An isoleucine in a strand of the target sits where a small protein can reach it in two ways, by hydrogen bonding to its backbone and by resting against its hydrophobic side chain. The target is a bacterial intracellular proteinase inhibitor BsuPI domain-containing protein, and the binder is a 66-residue minibinder. Every structure here is a prediction, and every statement about binding is inferred from those structures, with nothing measured.

Target sequence: MIKILPFLMLLIGQTHEGIDFKANKDVVSSKESVCFTIINKSEETVQLPSPHPWYIVDKEGKIIYSPMSIQVIVDLKPNTIKQWCWDQKDGSEVYVKPGQYEVKTHIYISKKKYEMRVEFEIKGE

Starting binder sequence: MPSFYRFLGYLLFVEYNPDEPKKFRVVLAKPIDDDGIYEMETLGSFDDEEEALEYAKEYIKKLENQ

Predicted starting complex, target first:
């Protein structure tokens, strides 16, 4: 009923109806695994550009970690989810500092690219 | 704001549906491969989140029992 739903989805990081990208916890402890999930409730097959298409940025948008991944398309069929976890180590295997972070990824649906992101916080000890 | 729970190798999450008579829907995600892909199954709707989660945990225990 509300015609502003697409704008609200853009404001909260949603890109396509029926596709969600969420963190398992909004706030994690230092060194606690950070897990996040793409949920495909749509009638479309979601294509991931690789098995690990996500990357972590800090609050300034600097890339903190980007996993190595083979260049193989992964299909995420309707009514399925895909979960990944990050151990809070940067590209040099050093634990990141407490603070605000964001995991970003992109997907394809019918050859159209959609950006997705979710924020989370790492609490200090 | 759904919460994801791991229980006996399955994922569970509860969706809030304010326009439904029973507002908390629990979804079971069964693993279908080694790559962290799961298939969803809606188990039911409940009056509160704790009830939904307890139902799902008992459902999983029955699956693991046979």
């Amino acid at each position: 009923m509300i015609k502003i739903l697409p704008f609200l989805m853009l404001l909260i990081g949603q890109t396509h109806e029926g596709i969600d990208f969420k963190a398992n916890k909004d706030v994690v402890s230092s060194k606690e695994s950070v897990c996040f999930t793409i949920i495909n409730k749509s009638e479309e097959t979601v294509q991931l550009p690789s098995p690990h298409p996500w990357y972590i940025v800090d609050k300034e948008g600097k890339i903190i970690y980007s996993p190595m991944s083979i260049q193989v398309i992964v299909d995420l069929k309707p009514n399925t989810i895909k979960q990944w976890c990050w151990d809070q180590k940067d590209g040099s295997e050093v634990y990141v500092k407490p603070g605000q972070y964001e995991v970003k990824t992109h997907i394809y649906i019918s050859k159209k690219k959609y950006e997705m992101r979710v924020e989370f916080e790492i609490k200090g000890e | 704001m759904p919460s994801f729970y791991r229980f006996l190798g399955y994922l569970l999450f509860v969706e809030y549906n304010p326009d439904e008579p029973k507002k908390f829907r629990v979804v079971l995600a069964k693993p279908i491969d080694d790559d962290g892909i799961y298939e969803m199954e809606t188990l039911g709707s409940f009056d509160d989140e704790e009830e939904a989660l307890e139902y799902a945990k008992e459902y999983i225990k029955k699956l693991e029992n046979q």

That isoleucine is the target's I81. In the starting design, the binder's fourth strand and the loop before it lie alongside it, with binder G36, Y38 and M40 making backbone hydrogen bonds to target Q83, I81 and N79, respectively. Nearby, binder F4 lies against target K22, N24, T37 and I39, and binder E15 forms a salt bridge with target K41. All mutations below are in the binder, and each mutant is built on and compared with the running best, which at first is the starting design.

With L11->I, in the second strand, computed binding goes up. The leucine touches only target Q83, whereas the isoleucine keeps that contact and also reaches target I81. Branching closer to the backbone may put hydrophobic surface within reach of I81 in this setting. The mutant becomes the running best.

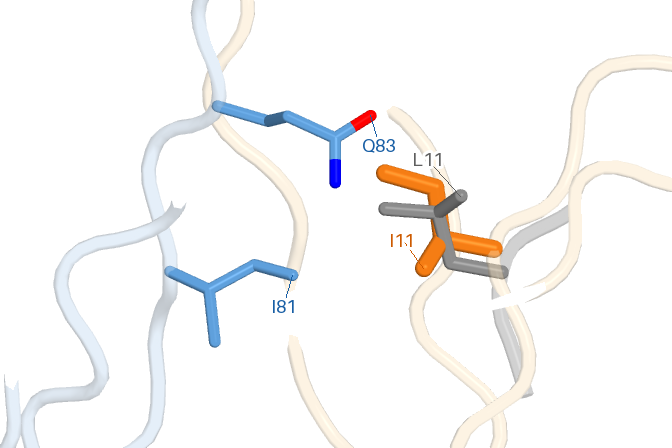
L11->I beside target I81 and Q83, with the old side chain in gray, the new one in orange and target residues in blue. Dashes in these pictures mark polar contacts in a single prediction; some don't hold up in repeat predictions, and the text doesn't count them.

M40->L, in the fourth strand, is predicted to diminish binding. The methionine spreads across target I39, N79, T80 and I81. Leucine keeps the hydrogen bonds to N79 and touches target N79, I81 and K41, but gives up I39 and T80, while binder I11 loses I81. A long, unbranched side chain seems to fit this surface better, so M40 stays.

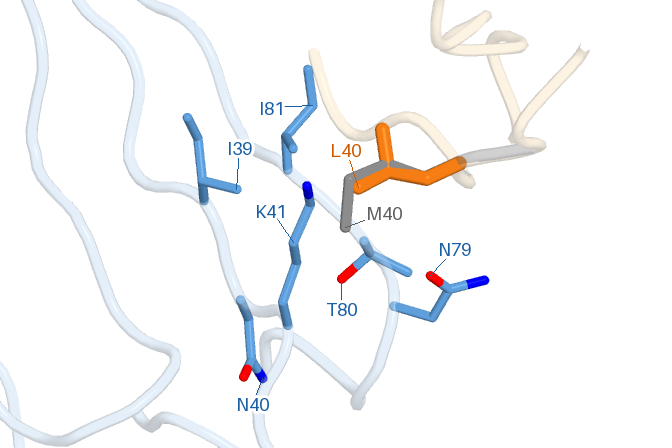
M40->L among target I39, K41, N79, T80 and I81.

P2->V, in the N-terminal loop, leaves computed binding about the same. Proline and valine both lie against target K22, and either small nonpolar side chain can presumably cover part of the lysine's hydrocarbon stem. The running best is unchanged.

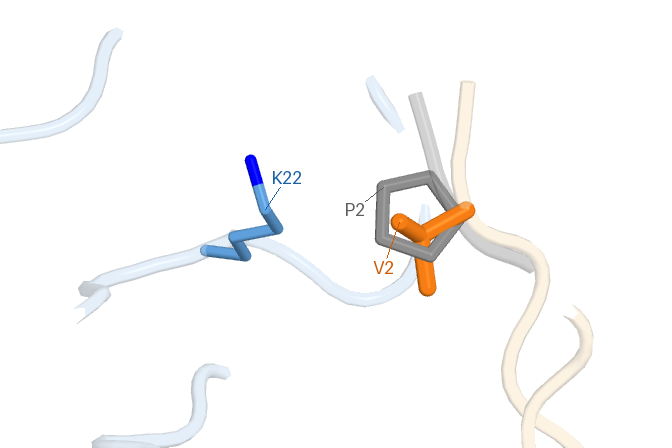
P2->V next to target K22.

The mutant combining M1->D, E39->K and M40->A scores far below the running best, and the model cannot place it reliably on the target. Before mutation, binder M1 touches target A23 and D26 from the N-terminal loop, and E39 in the fourth strand only grazes target N79 and T80. Alanine removes most of M40's broad contact surface, a plausible cause, though the two charge changes cannot be excluded.

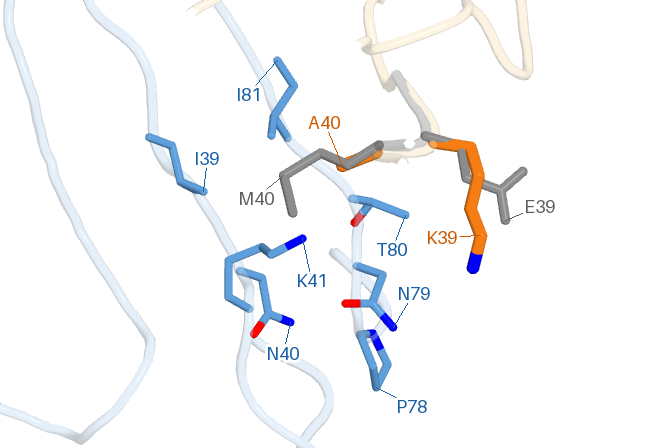
M40->A and E39->K near target I39, N79, T80 and I81.

With F4->V, F13->V and Y55->A, computed binding goes down sharply. In the N-terminal loop, V4 retains only target N24 of the phenylalanine's four partners. In the second strand, V13 still touches target I39, and binder E15 gains a contact with target K41. Helix position 55 has no lasting target contact either way. Removing three aromatic rings could weaken the interface or the binder's own fold, and the effects cannot be separated.

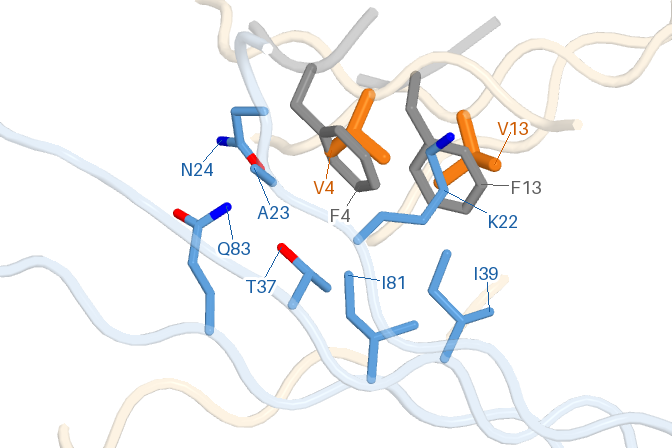
F4->V and F13->V facing target K22, N24, T37, I39 and I81.

G36->Q, in the loop before the fourth strand, scores level with the running best and is not kept. The hydrogen bond to target Q83 uses only backbone atoms, so glutamine makes it just as glycine does. Binder F4 loses its contact with target K22 at no evident cost.

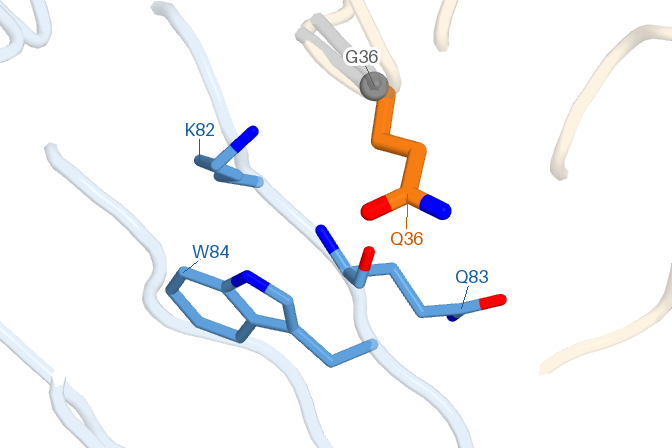
G36->Q alongside target K82, Q83 and W84.

P2->D, G36->N and I37->N together make the design much less likely to bind, by the model. D2 forms a salt bridge with target K22, and N36 keeps the backbone bond to target Q83. In the fourth strand, however, binder I37 rests against target K82, while N37 only brushes L76, I81 and K82. That looser fit may matter, and the new salt bridge does not rescue the combination.

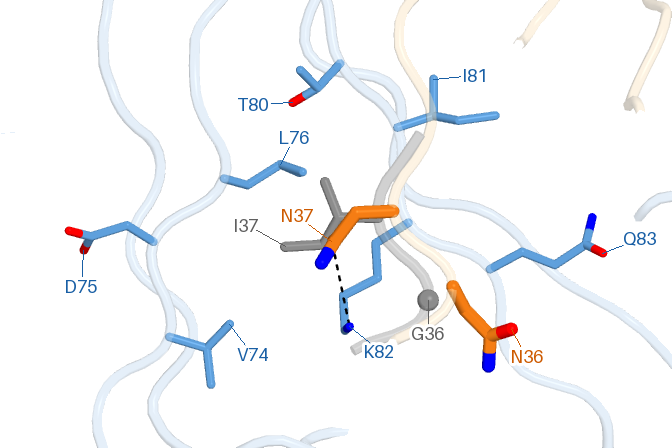
I37->N and G36->N near target L76, I81, K82 and Q83.

D35->Y makes no real difference to computed binding and is left behind. This loop residue hydrogen bonds to target K82 through its backbone, and the bond survives the exchange of a small acid for a large aromatic.

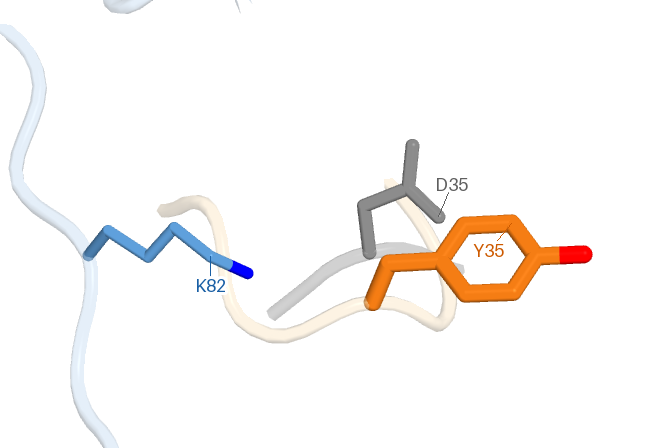
D35->Y beside target K82.

Pairing F4->V with I37->D is predicted to diminish binding greatly, and no dependable complex emerges. The pair removes both the ring that spans target K22, N24, T37 and I39 and the hydrophobic side chain against target K82. This mutant alone cannot say which loss matters.

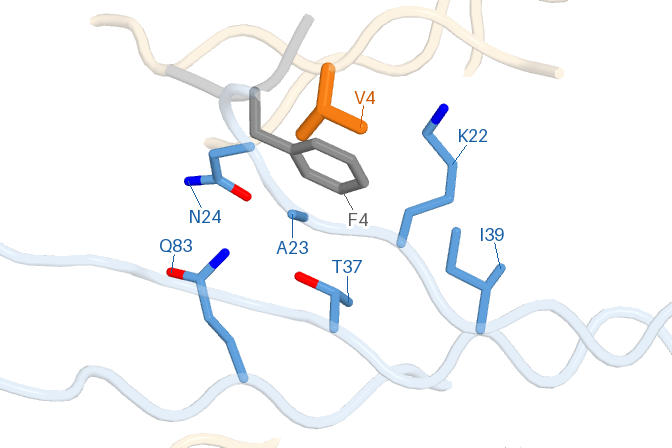
F4->V near target K22, N24, T37 and I39.

M40->H scores far below the running best, with no reliable placement on the target. Histidine puts a rigid, polar ring where flexible methionine lies between target I39, N79, T80 and I81. As the only mutation, it shows how sensitive the prediction is to this side chain.

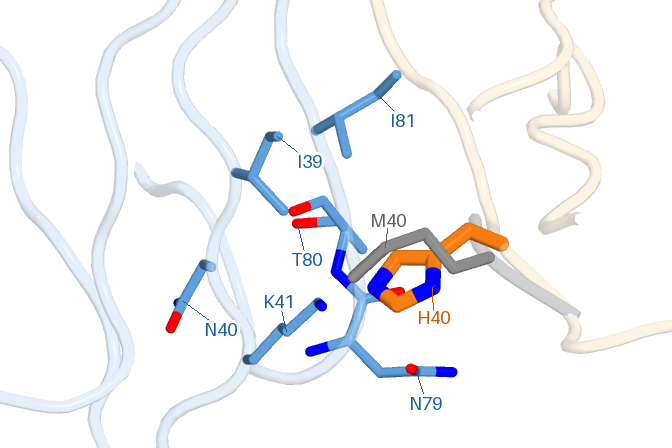
M40->H laid onto the earlier design's pose, among target I39, N79, T80 and I81.

With I37->D alone, computed binding goes down steeply, and again the model settles on no arrangement. An acid next to target K82 might look attractive, but aspartate loses the isoleucine's nonpolar contact and is generally poor at forming strands. This mutation is enough to account for the earlier result with F4->V and I37->D.

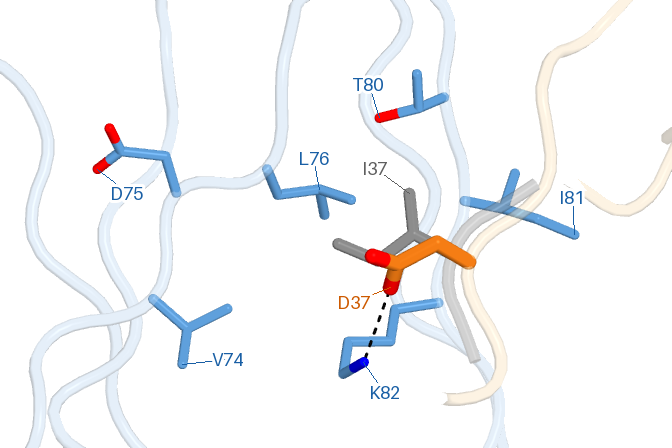
I37->D near target L76, T80, I81 and K82.

The mutant carrying F4->V, R6->N and I11->L scores above the running best and replaces it. V4 gives up the phenylalanine's wider contacts, but it still touches target N24, and both V4 and binder S3 now bond to N24 backbone to backbone. Binder P2 shifts from target K22 to K25. In the first strand, N6 keeps the arginine's hydrogen bond to target Q83. The restored L11 and binder A29 lose target I81, which binder F13 picks up, and binder R25 no longer sits close to the like charge of target K41. The new backbone pairing may explain the gain, though no single mutation can be credited. Evidently neither F4 nor I11 is indispensable.

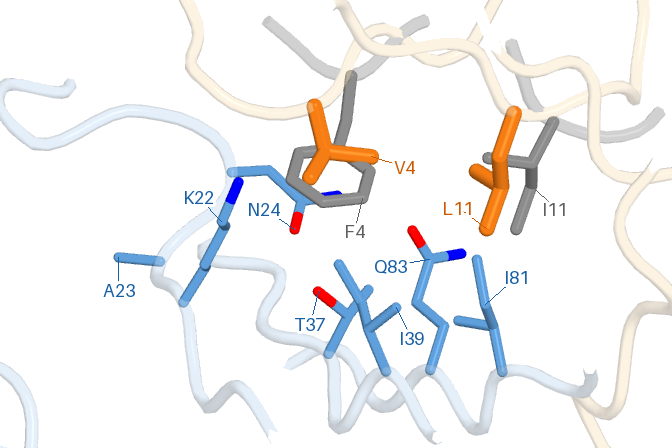
F4->V and I11->L with target K22, N24, I39, I81 and Q83.

G36->S with M40->E is much less likely to bind, by the model, which finds no trustworthy pose. Position 36 has already held its backbone bond to target Q83 with larger side chains. Suspicion therefore falls on the glutamate, which brings a charge to where M40 covers target I39 and I81, along with K41, N79 and T80.

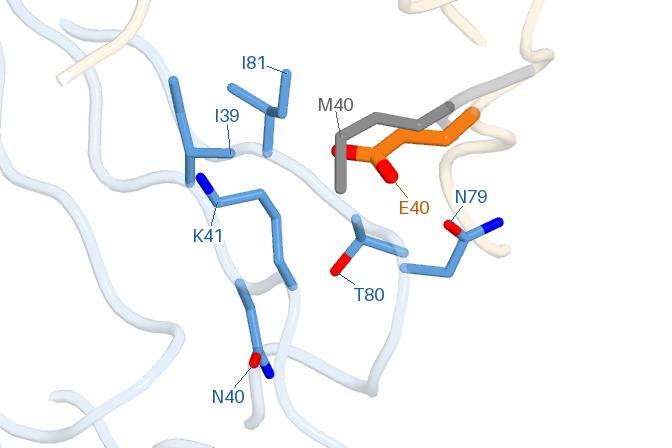
M40->E laid onto the earlier design's pose, near target I39, K41, N79, T80 and I81.

Computed binding goes down a long way with S3->Y, E39->S and M40->H. In the N-terminal loop, Y3 keeps the backbone bond to target N24 and adds a contact with target D26, while S39 is as peripheral as the glutamate. H40 loses target I39 and T80 and one of the two hydrogen bonds to N79. The lost contacts echo those of leucine, and the outcome agrees with histidine alone.

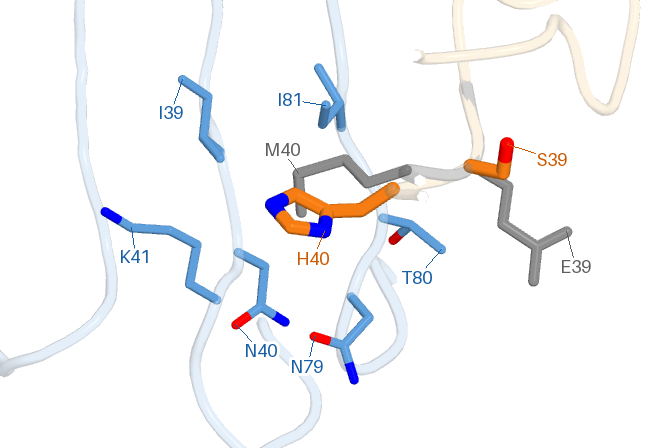
M40->H and E39->S near target I39, K41, N79, T80 and I81.

Y38->I, in the fourth strand, scores far below the running best and cannot be positioned with any certainty. In the running best, the tyrosine's only steady contact is its backbone bond to target I81, which isoleucine could in principle also make. The contacts do not explain the drop, although the ring may help hold the strand in shape.

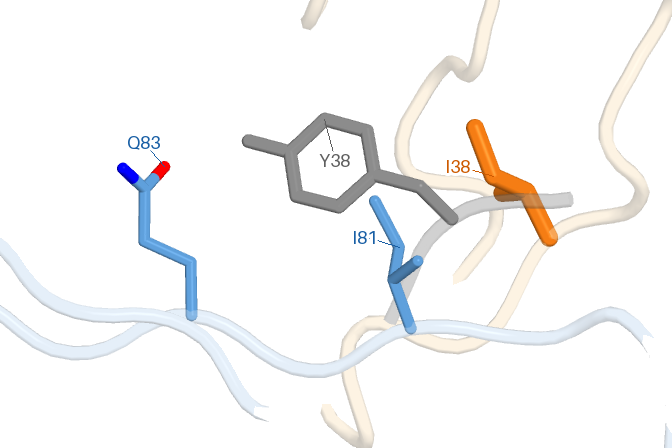
Y38->I beside target I81 and Q83.

F7->Y, I37->D and E39->A are together predicted to diminish binding severely. Position 7, in the first strand, has no steady target contact, and position 39 stays marginal. Binder I37 only skims the target in this background, whereas D37 lies against target K82 and forms a salt bridge with it. Binder M40, however, loses a hydrogen bond to target N79. Even with its charge paired, aspartate may disturb the strand.

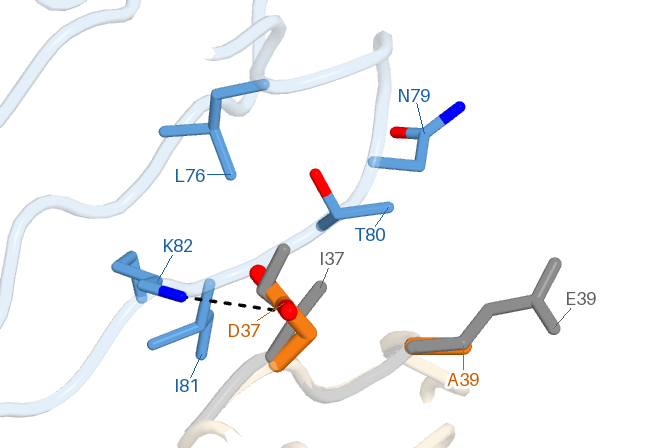
I37->D and E39->A near target L76, N79, T80, I81 and K82.

I37->T with I60->A is predicted to boost binding, and both mutations join the running best. Binder T37 replaces the isoleucine's glancing contacts with a hydrogen bond to target K82, and binder D35 gains a salt bridge to the same lysine, although binder E15 comes close to the like charge of target D20. Threonine keeps isoleucine's strand-friendly branching, which aspartate and asparagine lack, while adding a hydroxyl. That is a plausible explanation, but helix position 60, despite having no steady target contact, may contribute too.

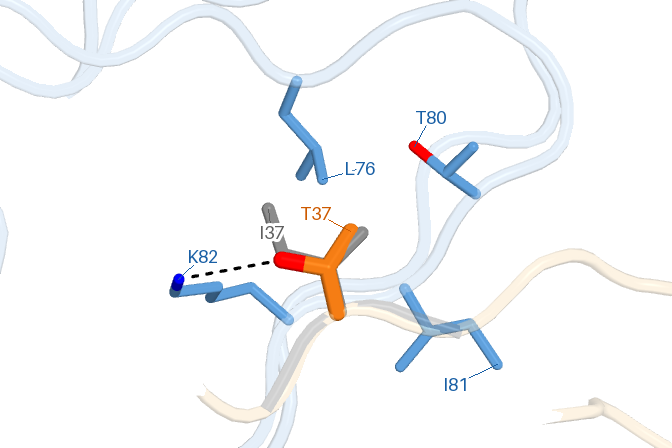
I37->T with target L76, T80, I81 and K82.

Computed binding holds steady with E58->A, which is not carried forward. Neither side chain at this helix position keeps up any contact with the target, consistent with the lack of effect.

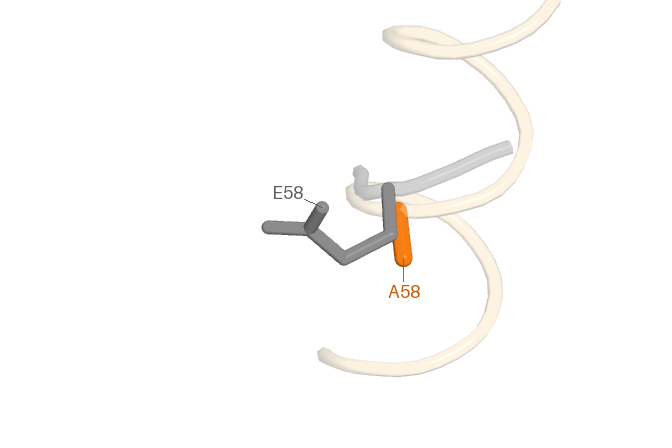
E58->A, with no target residue close enough to be drawn.

K30->E, in the third strand, makes the design far less likely to bind, by the model, and is discarded. Neither residue has a lasting target contact, and the only interface change is that binder M40 loses target T80. That hardly explains so large a drop, so the charge reversal may act indirectly, perhaps through the binder's fold.

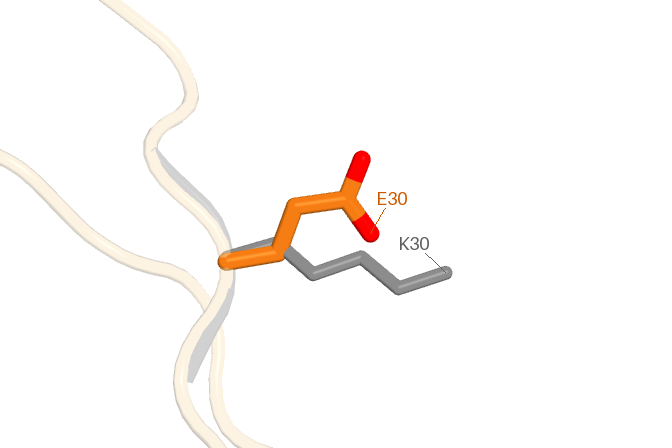
K30->E, with no target residue near enough to appear.

The best design overall is the one reached with I37->T and I60->A. It differs from the start by F4->V, R6->N, I37->T and I60->A, with position 11 back at leucine. Its computed binding is far above that of the starting design, and the model is confident of its interface.

Final binder sequence: MPSVYNFLGYLLFVEYNPDEPKKFRVVLAKPIDDDGTYEMETLGSFDDEEEALEYAKEYAKKLENQ

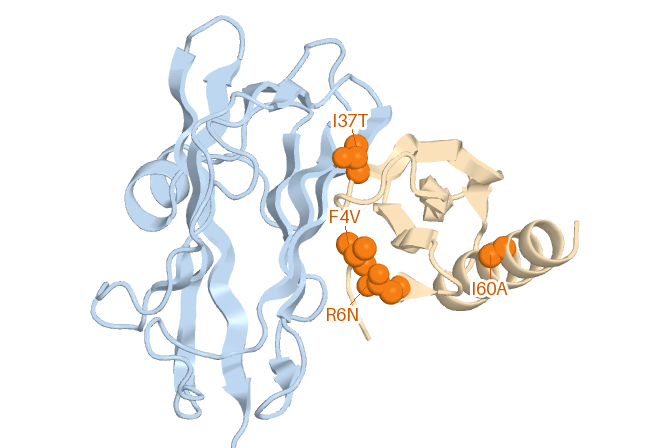
The whole final complex, with the target in pale blue, the binder in pale orange and the side chains that differ from the start as orange spheres.

For this target, the predictions favor a binder that pairs its backbone with target N79, I81 and Q83, here through binder positions 40, 38 and 36. Position 40 does best with methionine, long and flexible enough to reach both target I39 and I81. Position 38 favors tyrosine over isoleucine. At position 37, the predictions favor a side chain branched next to the backbone, with threonine in the best design bonding to target K82 and binder D35 adding a salt bridge.

Around that strand, the favored design has F13 over target I39 and I81, a medium hydrophobic residue at position 11 against target Q83, and E15 paired with target K41. Its N-terminal loop, with valine at position 4, bonds to the backbone of target N24. Positions 2, 35, 36 and 58 each accept the single substitution tried there.

The predictions argue against branched, ringed, very small or charged replacements for binder M40, although the last two are tried only alongside other mutations. They also argue against aspartate, and possibly asparagine, at position 37, and against reversing the charge of binder K30. A new salt bridge is not enough to improve computed binding, and a residue with no steady target contact is not necessarily free to change.